Mutating a minibinder against RlpA

The target was the probable endolytic peptidoglycan transglycosylase RlpA from a Verrucomicrobiae bacterium.

Target sequence: MTEKWYALTGLAALAFLGVSCQSTSLTNSDFYEPARSSHGETQHGSASWYSVRTNGRRTASGVPLSDHEYTAAHRSLPFGTLVKVTNQRNGRSQIVRITDRGPYIRGRIIDVSKKTADELDMVRSGVIPVEIEVLRAPNQA

Starting minibinder sequence: MSEEKREELEDYLKWLESQKAEFEALREDLRNDPEPEHSEEEVEDMIRQFLENDEDRMAEIRELLAA

Modelled complex:
Amino acid sequence: MTEKWYALTGLAALAFLGVSCQSTSLTNSDFYEPARSSHGETQHGSASWYSVRTNGRRTASGVPLSDHEYTAAHRSLPFGTLVKVTNQRNGRSQIVRITDRGPYIRGRIIDVSKKTADELDMVRSGVIPVEIEVLRAPNQA
Amino acid sequence: MSEEKREELEDYLKWLESQKAEFEALREDLRNDPEPEHSEEEVEDMIRQFLENDEDRMAEIRELLAA
């Protein structure tokens, strides 16, 4: 394939391209991948909580919102991801399932359901420092 | 209930059922972890609590669909 210079194909003063329907031309698959940790990825930040009363009844995943389930919102983790949330002030932990998107406030890394907030003893505080750890992302099945 | 609501509950039930496999896979991942950073009992308790809550929820949904 060659490129002729498509460089010259236009004989135009400056244009060119060269393409073809090809398989991708791989240039570098060489770099590592740091963000692809299969487990143990942790993040630190703050968390708040939500309830049906304050957030309506639907999540971005389409799952109905419920104050009786261990769920959470995260900006980018795949829906269905299981995450351990630890309240850094008291050490309490709970597993939650990501079902929603957000929050979109700097420093706030996760919003948890009311049931989760009860378990973490954070309802009165409203916003707490947390560590979150991805325990398992869903398989693409 | 409306037909739209029935369809929502049916879809949600299917989704909850599909999530159980993710917890079984999680147990396997933790069992195979060469350097466990978690107390096995603590994590298992959280998994059990989570799954029991999901089962209660599914039972409620099945009752609603049968009405």
């Amino acid at each position: 394939m060659t490129e002729k210079w498509y460089a010259l194909t236009g004989l135009a003063a400056l244009a060119f391209l060269g393409v073809s329907c090809q398989s991708t031309s791989l240039t570098n698959s060489d770099f590592y991948e740091p963000a692809r940790s299969s487990h143990g990825e942790t993040q630190h930040g703050s968390a708040s909580w939500y309830s049906v009363r304050t957030n309506g009844r639907r999540t971005a995943s389409g799952v109905p919102l419920s104050d009786h389930e261990y769920t959470a919102a995260h900006r980018s983790l795949p829906f269905g991801t299981l995450v351990k949330v630890t309240n850094q002030r008291n050490g309490r932990s709970q597993i939650v399932r990501i079902t929603d998107r957000g929050p979109y406030i700097r420093g706030r890394i996760i919003d948890v359901s009311k049931k989760t907030a009860d378990e973490l003893d954070m309802v009165r505080s409203g916003v707490i420092p947390v560590e979150i750890e991805v325990l398992r992302a869903p398989n693409q099945a | 209930m409306s037909e739209e609501k029935r369809e929502e509950l049916e879809d949600y039930l299917k989704w909850l059922e599909s999530q159980k496999a993710e917890f079984e896979a999680l147990r396997e991942d933790l069992r195979n972890d060469p350097e466990p950073e978690h107390s096995e009992e603590e994590v298992e308790d959280m998994i059990r609590q989570f799954l029991e809550n999901d089962e209660d929820r599914m039972a409620e949904i099945r009752e609603l669909l049968a009405a």

All structures and binding changes described here were predicted by computer, and none was measured in the lab.

We begin with E22M/F23Y, a far poorer predicted binder than the starting design. In the binder's first helix, Glu22 had formed a salt bridge with target Arg136, while Phe23 rested against target Leu82. The variant could not be placed reliably on the target. Methionine removed a charge and tyrosine added a hydroxyl beside a hydrophobic contact, so either could have been responsible.

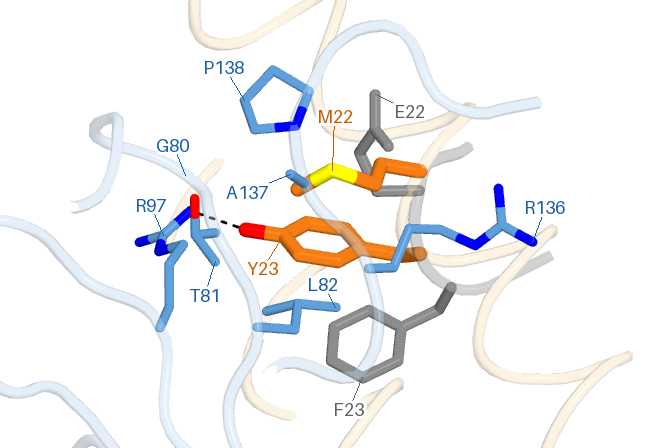
E22M/F23Y near target Leu82, Arg97 and Arg136, with old side chains in gray, new ones in orange and target residues in blue. Throughout, dashed lines are the polar contacts of just the one model drawn; a bond that most other predictions lack is treated as absent in the text.

F23W/D54N, also made from the starting design, was a large predicted loss. Asp54, in the binder's second helix, had paired with target Arg97, and asparagine kept its shape without its charge. Tryptophan may also have been too bulky beside target Leu82, though no dependable structure emerged to show it.

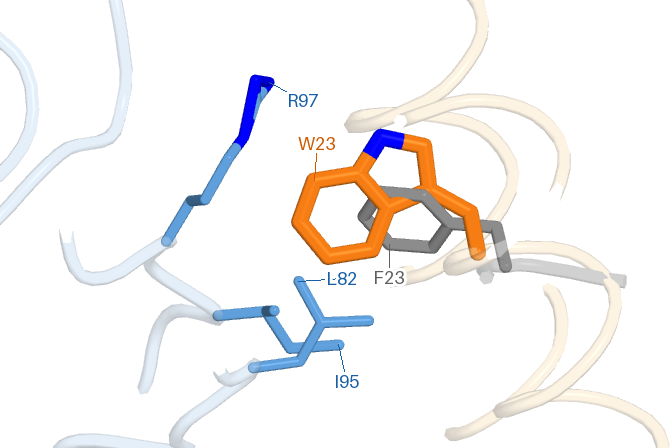
F23W, overlaid on the earlier design's pose, with target Leu82, Ile95 and Arg97.

E22R/N53M was predicted to bind much more weakly, and its position on the target was uncertain. Arginine put a positive charge where the binder had faced target Arg136. Methionine, meanwhile, could not reproduce the hydrogen bond from binder Asn53 to the backbone of target His68, even if it could still lean on target Tyr70.

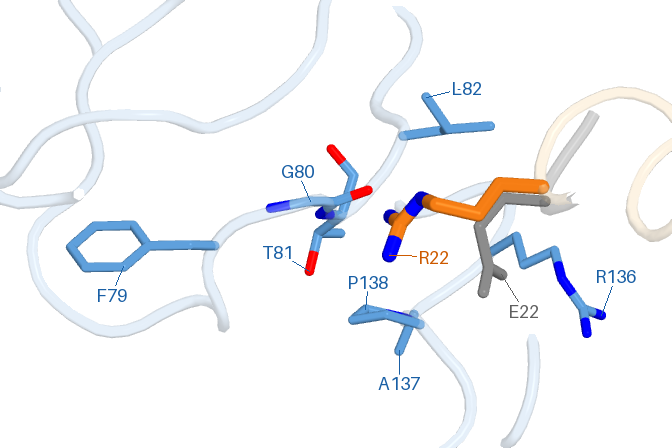
E22R, overlaid on the earlier design's pose, with target Leu82, Arg136 and Pro138.

With E22K/L26A, the design was far less likely to bind, by the model. Binder Leu26 had lain against target Leu135 and Arg136, so both mutations altered partners of the same arginine. Charge repulsion and lost hydrophobic cover were plausible causes, but the new complex was too uncertain to inspect.

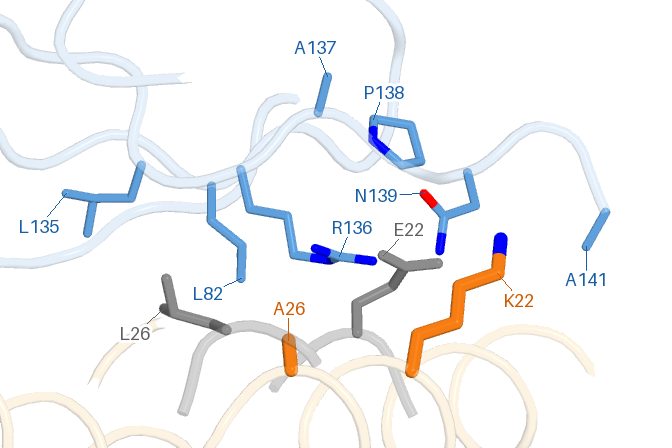
E22K/L26A, overlaid on the earlier design's pose, with target Leu82, Leu135 and Arg136.

E22Q/H38Y gave a predicted loss, again without a trustworthy placement. His38, in the loop between the binder's helices, had made a hydrogen bond to target Glu133, which the longer tyrosine might not preserve. Glutamine was about the size of Glu22 but could not form its salt bridge.

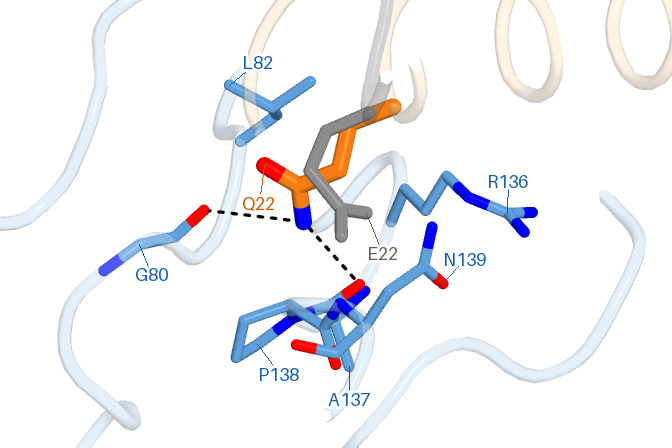
E22Q beside target Leu82, Arg136 and Pro138.

The variant H38E/R57K was a much poorer predicted binder. In the binder's second helix, Arg57 had both lain against target Glu69 and paired with its charge. Lysine stayed positive but lacked arginine's broad hydrogen-bonding tip, and the new Glu38 may have repelled target Glu133. The model settled on no clear arrangement to test either idea.

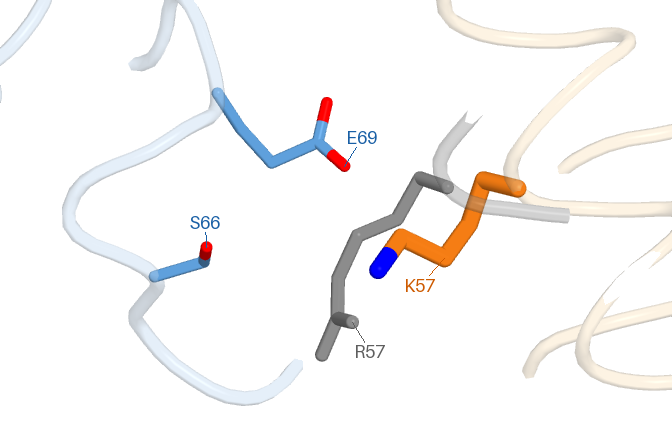
R57K beside target Ser66 and Glu69.

L16I/H38M was predicted to bind more weakly. Leu16, in the binder's first helix, had only grazed target Arg97, but isoleucine branches near the backbone and generally suits a helix less well. Methionine could not replace the hydrogen bond from binder His38 to target Glu133. The variant's own contacts remained unresolved.

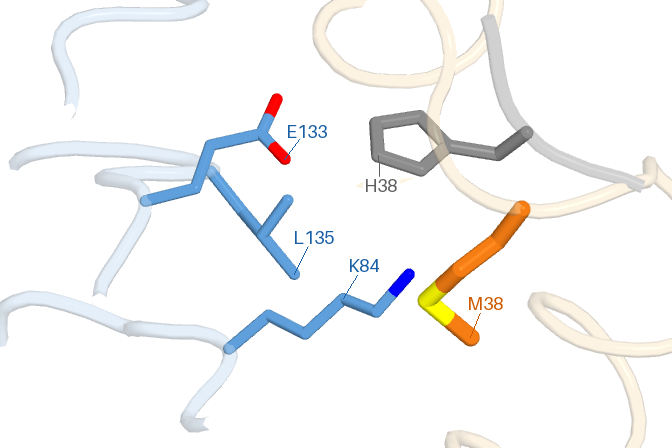
H38M, overlaid on the earlier design's pose, with target Lys84, Glu133 and Leu135.

Next came F23Y/M46E, a large predicted loss with no convincing docked structure. Met46, in the binder's second helix, had stretched across target Lys84, Ser93, Gln94 and Ile95. Glutamate might seem a good partner for that lysine, but partly burying a charge beside isoleucine is costly. The tyrosine facing target Leu82 may also have contributed.

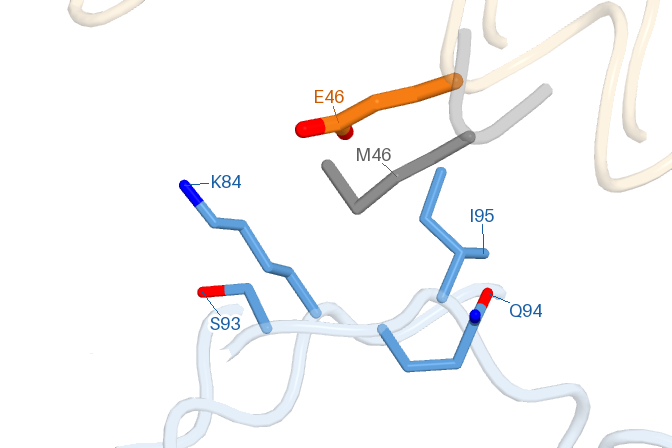
M46E, overlaid on the earlier design's pose, with target Lys84, Ser93, Gln94 and Ile95.

Q19D/D54T was less likely to bind, by the model, and the starting design remained the running best. Binder Gln19 and Asp54 had met target Arg97 from different helices, one by packing and one by a salt bridge. The mutations effectively moved a negative charge between them, perhaps to a less useful spot, though the resulting geometry was unclear.

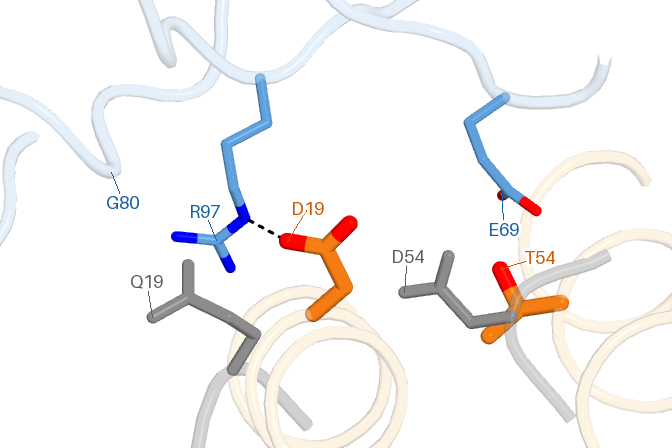
Q19D/D54T beside target Glu69, Gly80 and Arg97.

W15F/F50M was a better predicted binder and became the running best. In the binder's first helix, Phe15 kept tryptophan's contacts with target Val63, Arg97 and Thr99 and added Gly80. In the second, Met50 stayed against target Tyr70 and Ile95 but gave up Val96 and Arg97. Binder Gln19 gained a hydrogen bond to the backbone of target Gly80, while some packing against target Glu69 and Lys84 disappeared. Smaller hydrophobic side chains may have let the helices settle more comfortably, although neither mutation was tested alone.

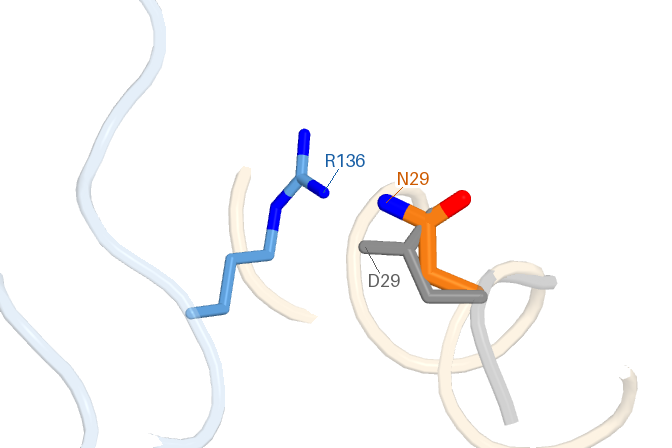
D29N, overlaid on the earlier design's pose, with target Arg136.

That gain came only after one more variant of the starting design, D29N/D54F, which was predicted to bind far more weakly than the start. Binder Asp29, in the first helix, had paired with target Arg136, as Asp54 had with target Arg97. Removing both charges probably cost both salt bridges, though no reliable complex was obtained. This variant was dropped, and W15F/F50M was carried forward.

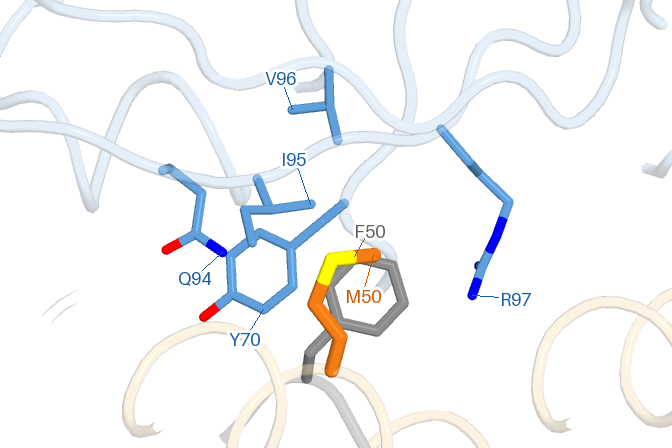
F50M beside target Tyr70, Ile95, Val96 and Arg97.

Added to that running best, E8M/F23L brought a predicted gain and was kept. Glu8, early in the binder's first helix, had formed a salt bridge with target Arg58, whereas methionine lay against both Arg58 and Pro64. Leu23 retained phenylalanine's contact with target Leu82. Proline and the carbon stem of arginine offer nonpolar surface, which may have suited methionine, and the compact leucine may have helped too.

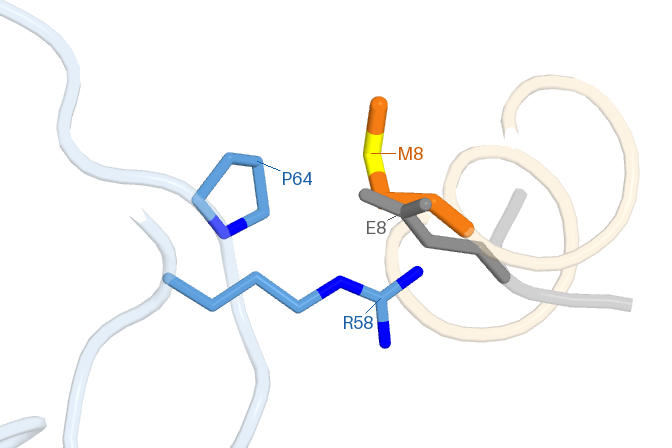
E8M beside target Arg58 and Pro64.

L23M/L26F was a poorer predicted binder than the new running best. Binder Met23 still touched target Leu82. Phe26 kept target Leu135 and Arg136 but lacked the contact with Leu82 that Leu26 made by this stage. The two leucines may simply have matched the shape of this patch more closely.

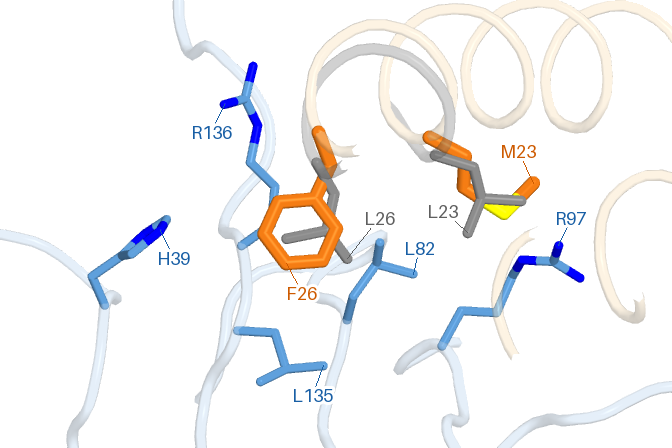
L23M/L26F beside target Leu82, Leu135 and Arg136.

H38G/Q49H made the design much less likely to bind, by the model. Binder His38 had only brushed target Lys84, and glycine made no lasting contact. In the second helix, Gln49's hydrogen bond to target Gln94 gave way to histidine packing against target Tyr70. Farther off, binder Met8 lost target Arg58, Tyr12 lost target Val63, and Gln19 lost its hydrogen bond to target Gly80. A looser loop or the new ring may have shifted the whole binder.

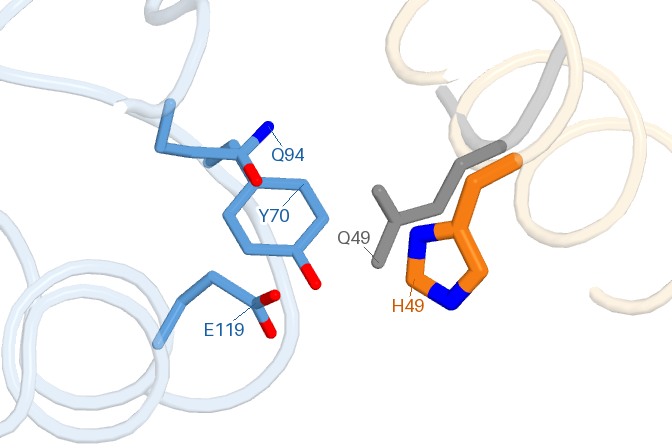
Q49H beside target Tyr70, Gln94 and Glu119.

E22D/D54W produced a large predicted loss. Binder Glu22 had paired with target Arg136 and touched Pro138, while binder Asp54 paired with target Arg97 despite sitting near the like-charged Glu69. Aspartate shortened the reach of one acid, and tryptophan replaced the other with a bulky ring. Either might explain why the model found no secure placement.

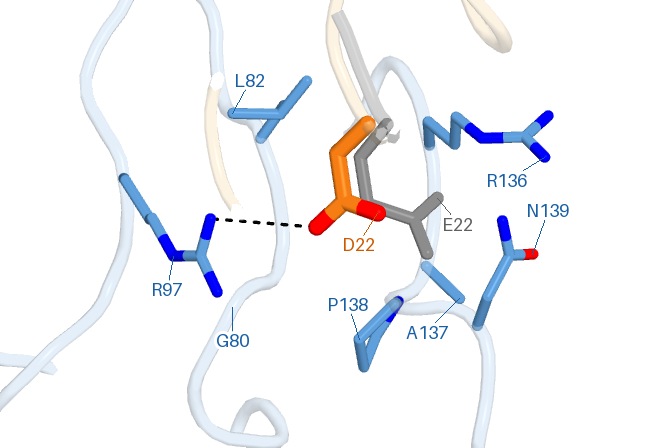
E22D beside target Arg97, Arg136 and Pro138.

Y12M/E37K was predicted to bind more tightly and became the running best. In the binder's first helix, Tyr12 had touched target Val63 and Pro64 and hydrogen-bonded to Glu69; methionine lay against Pro64 and Glu69. In the loop, Glu37 had sat close to target Glu133, so lysine probably relieved a repulsion even though it made little contact. Binder Asp11 gained a salt bridge to target Arg58 and packing against Pro64, and binder Phe15 reached target Thr71, while Gln19 lost its hydrogen bonds to target Gly80 and Arg97. The credit could not be divided between the two mutations.

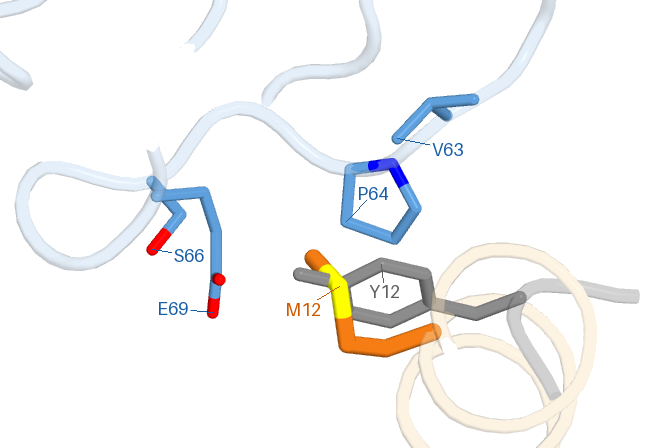
Y12M beside target Val63, Pro64, Ser66 and Glu69.

On that background, M12Q/H38N was a predicted loss. Binder Gln12 only skimmed target Val63, Pro64, Ser66 and Glu69, where methionine had packed against Pro64 and Glu69. Neither histidine nor asparagine at binder position 38 held a steady contact. Weaker packing by the polar glutamine was the visible explanation, though an effect on the loop remained possible.

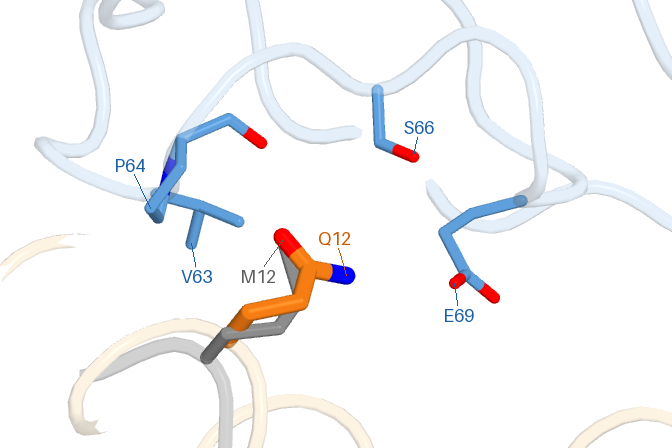
M12Q beside target Val63, Pro64, Ser66 and Glu69.

E22D/D54H was a poorer predicted binder. The shorter Asp22 paired with target Arg97 instead of Arg136. Binder Asp54 by now had no salt bridge and merely sat near target Glu69, and histidine made no consistent contact. Binder Gln49 also lost its hydrogen bond to target Tyr70, and binder Arg57 its packing against target Glu69. These changes apparently outweighed any relief from charge repulsion.

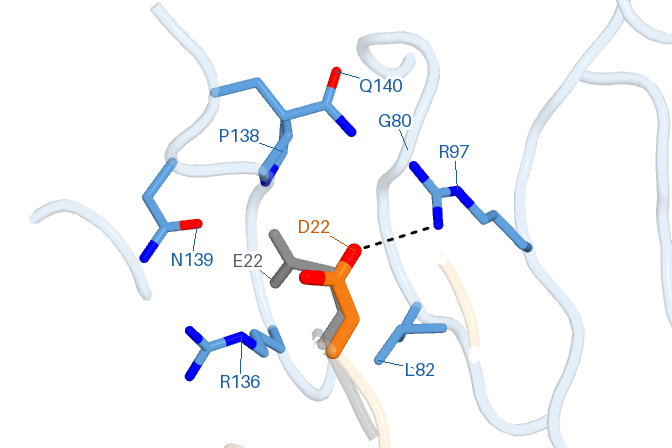
E22D with target Leu82, Arg97 and Arg136.

Q19D/E22D was predicted to bind more weakly than the running best. Binder Asp19 kept glutamine's packing against target Arg97 and added a salt bridge, while Asp22 again left target Arg136 for Arg97. Binder Met8 traded target Gly56 for target Arg57, and binder Asp11 lost its salt bridge to target Arg58. Gathering both new acids on one arginine seemed a poor exchange for charge pairs spread along the helix.

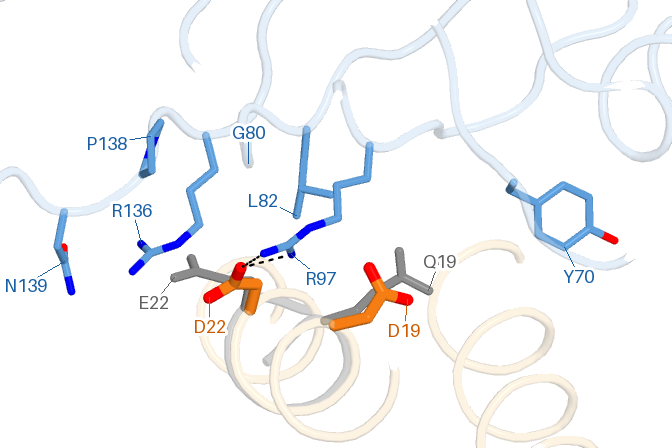
Q19D/E22D beside target Gly80, Arg97 and Arg136.

The best design overall carried E8M/Y12M/W15F/F23L/E37K/F50M. It was a far better predicted binder than the starting design, and its interface was modelled with confidence.

Final minibinder sequence: MSEEKREMLEDMLKFLESQKAELEALREDLRNDPEPKHSEEEVEDMIRQMLENDEDRMAEIRELLAA

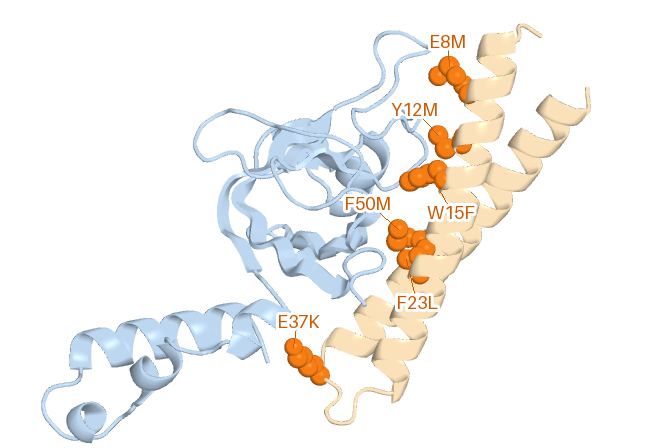
The whole final complex, with the target in pale blue, the binder in pale orange and the side chains that differ from the start as orange spheres.

So what did this target want from a binder? Mutations always came in pairs, so preferences at single positions remained inferences. The predictions favored moderately sized hydrophobic side chains along the binder's first helix: methionines at 8 and 12 around target Pro64, phenylalanine at 15 against target Val63, Thr71, Arg97 and Thr99, and leucines at 23 and 26 over target Leu82. On the second helix, they favored methionines at 46 and 50 around target Ile95.

Around that core, the predictions favored acids spread along the binder, with Asp11 facing target Arg58, and Glu22 and Asp29 facing target Arg136. Binder Ser18, Gln49 and Asn53 supplied hydrogen bonds, and binder Arg57 paired with target Glu69. In the loop, lysine at 37 appeared preferable to an acid near target Glu133.

The predictions disfavored variants with larger rings at binder positions 23 or 26, or with glutamine at 12 or glutamate at 46. Every variant that replaced Glu22 was a predicted loss, even when aspartate preserved the charge. The same held for His38 and Asp54, although their contacts in the final design did not explain why.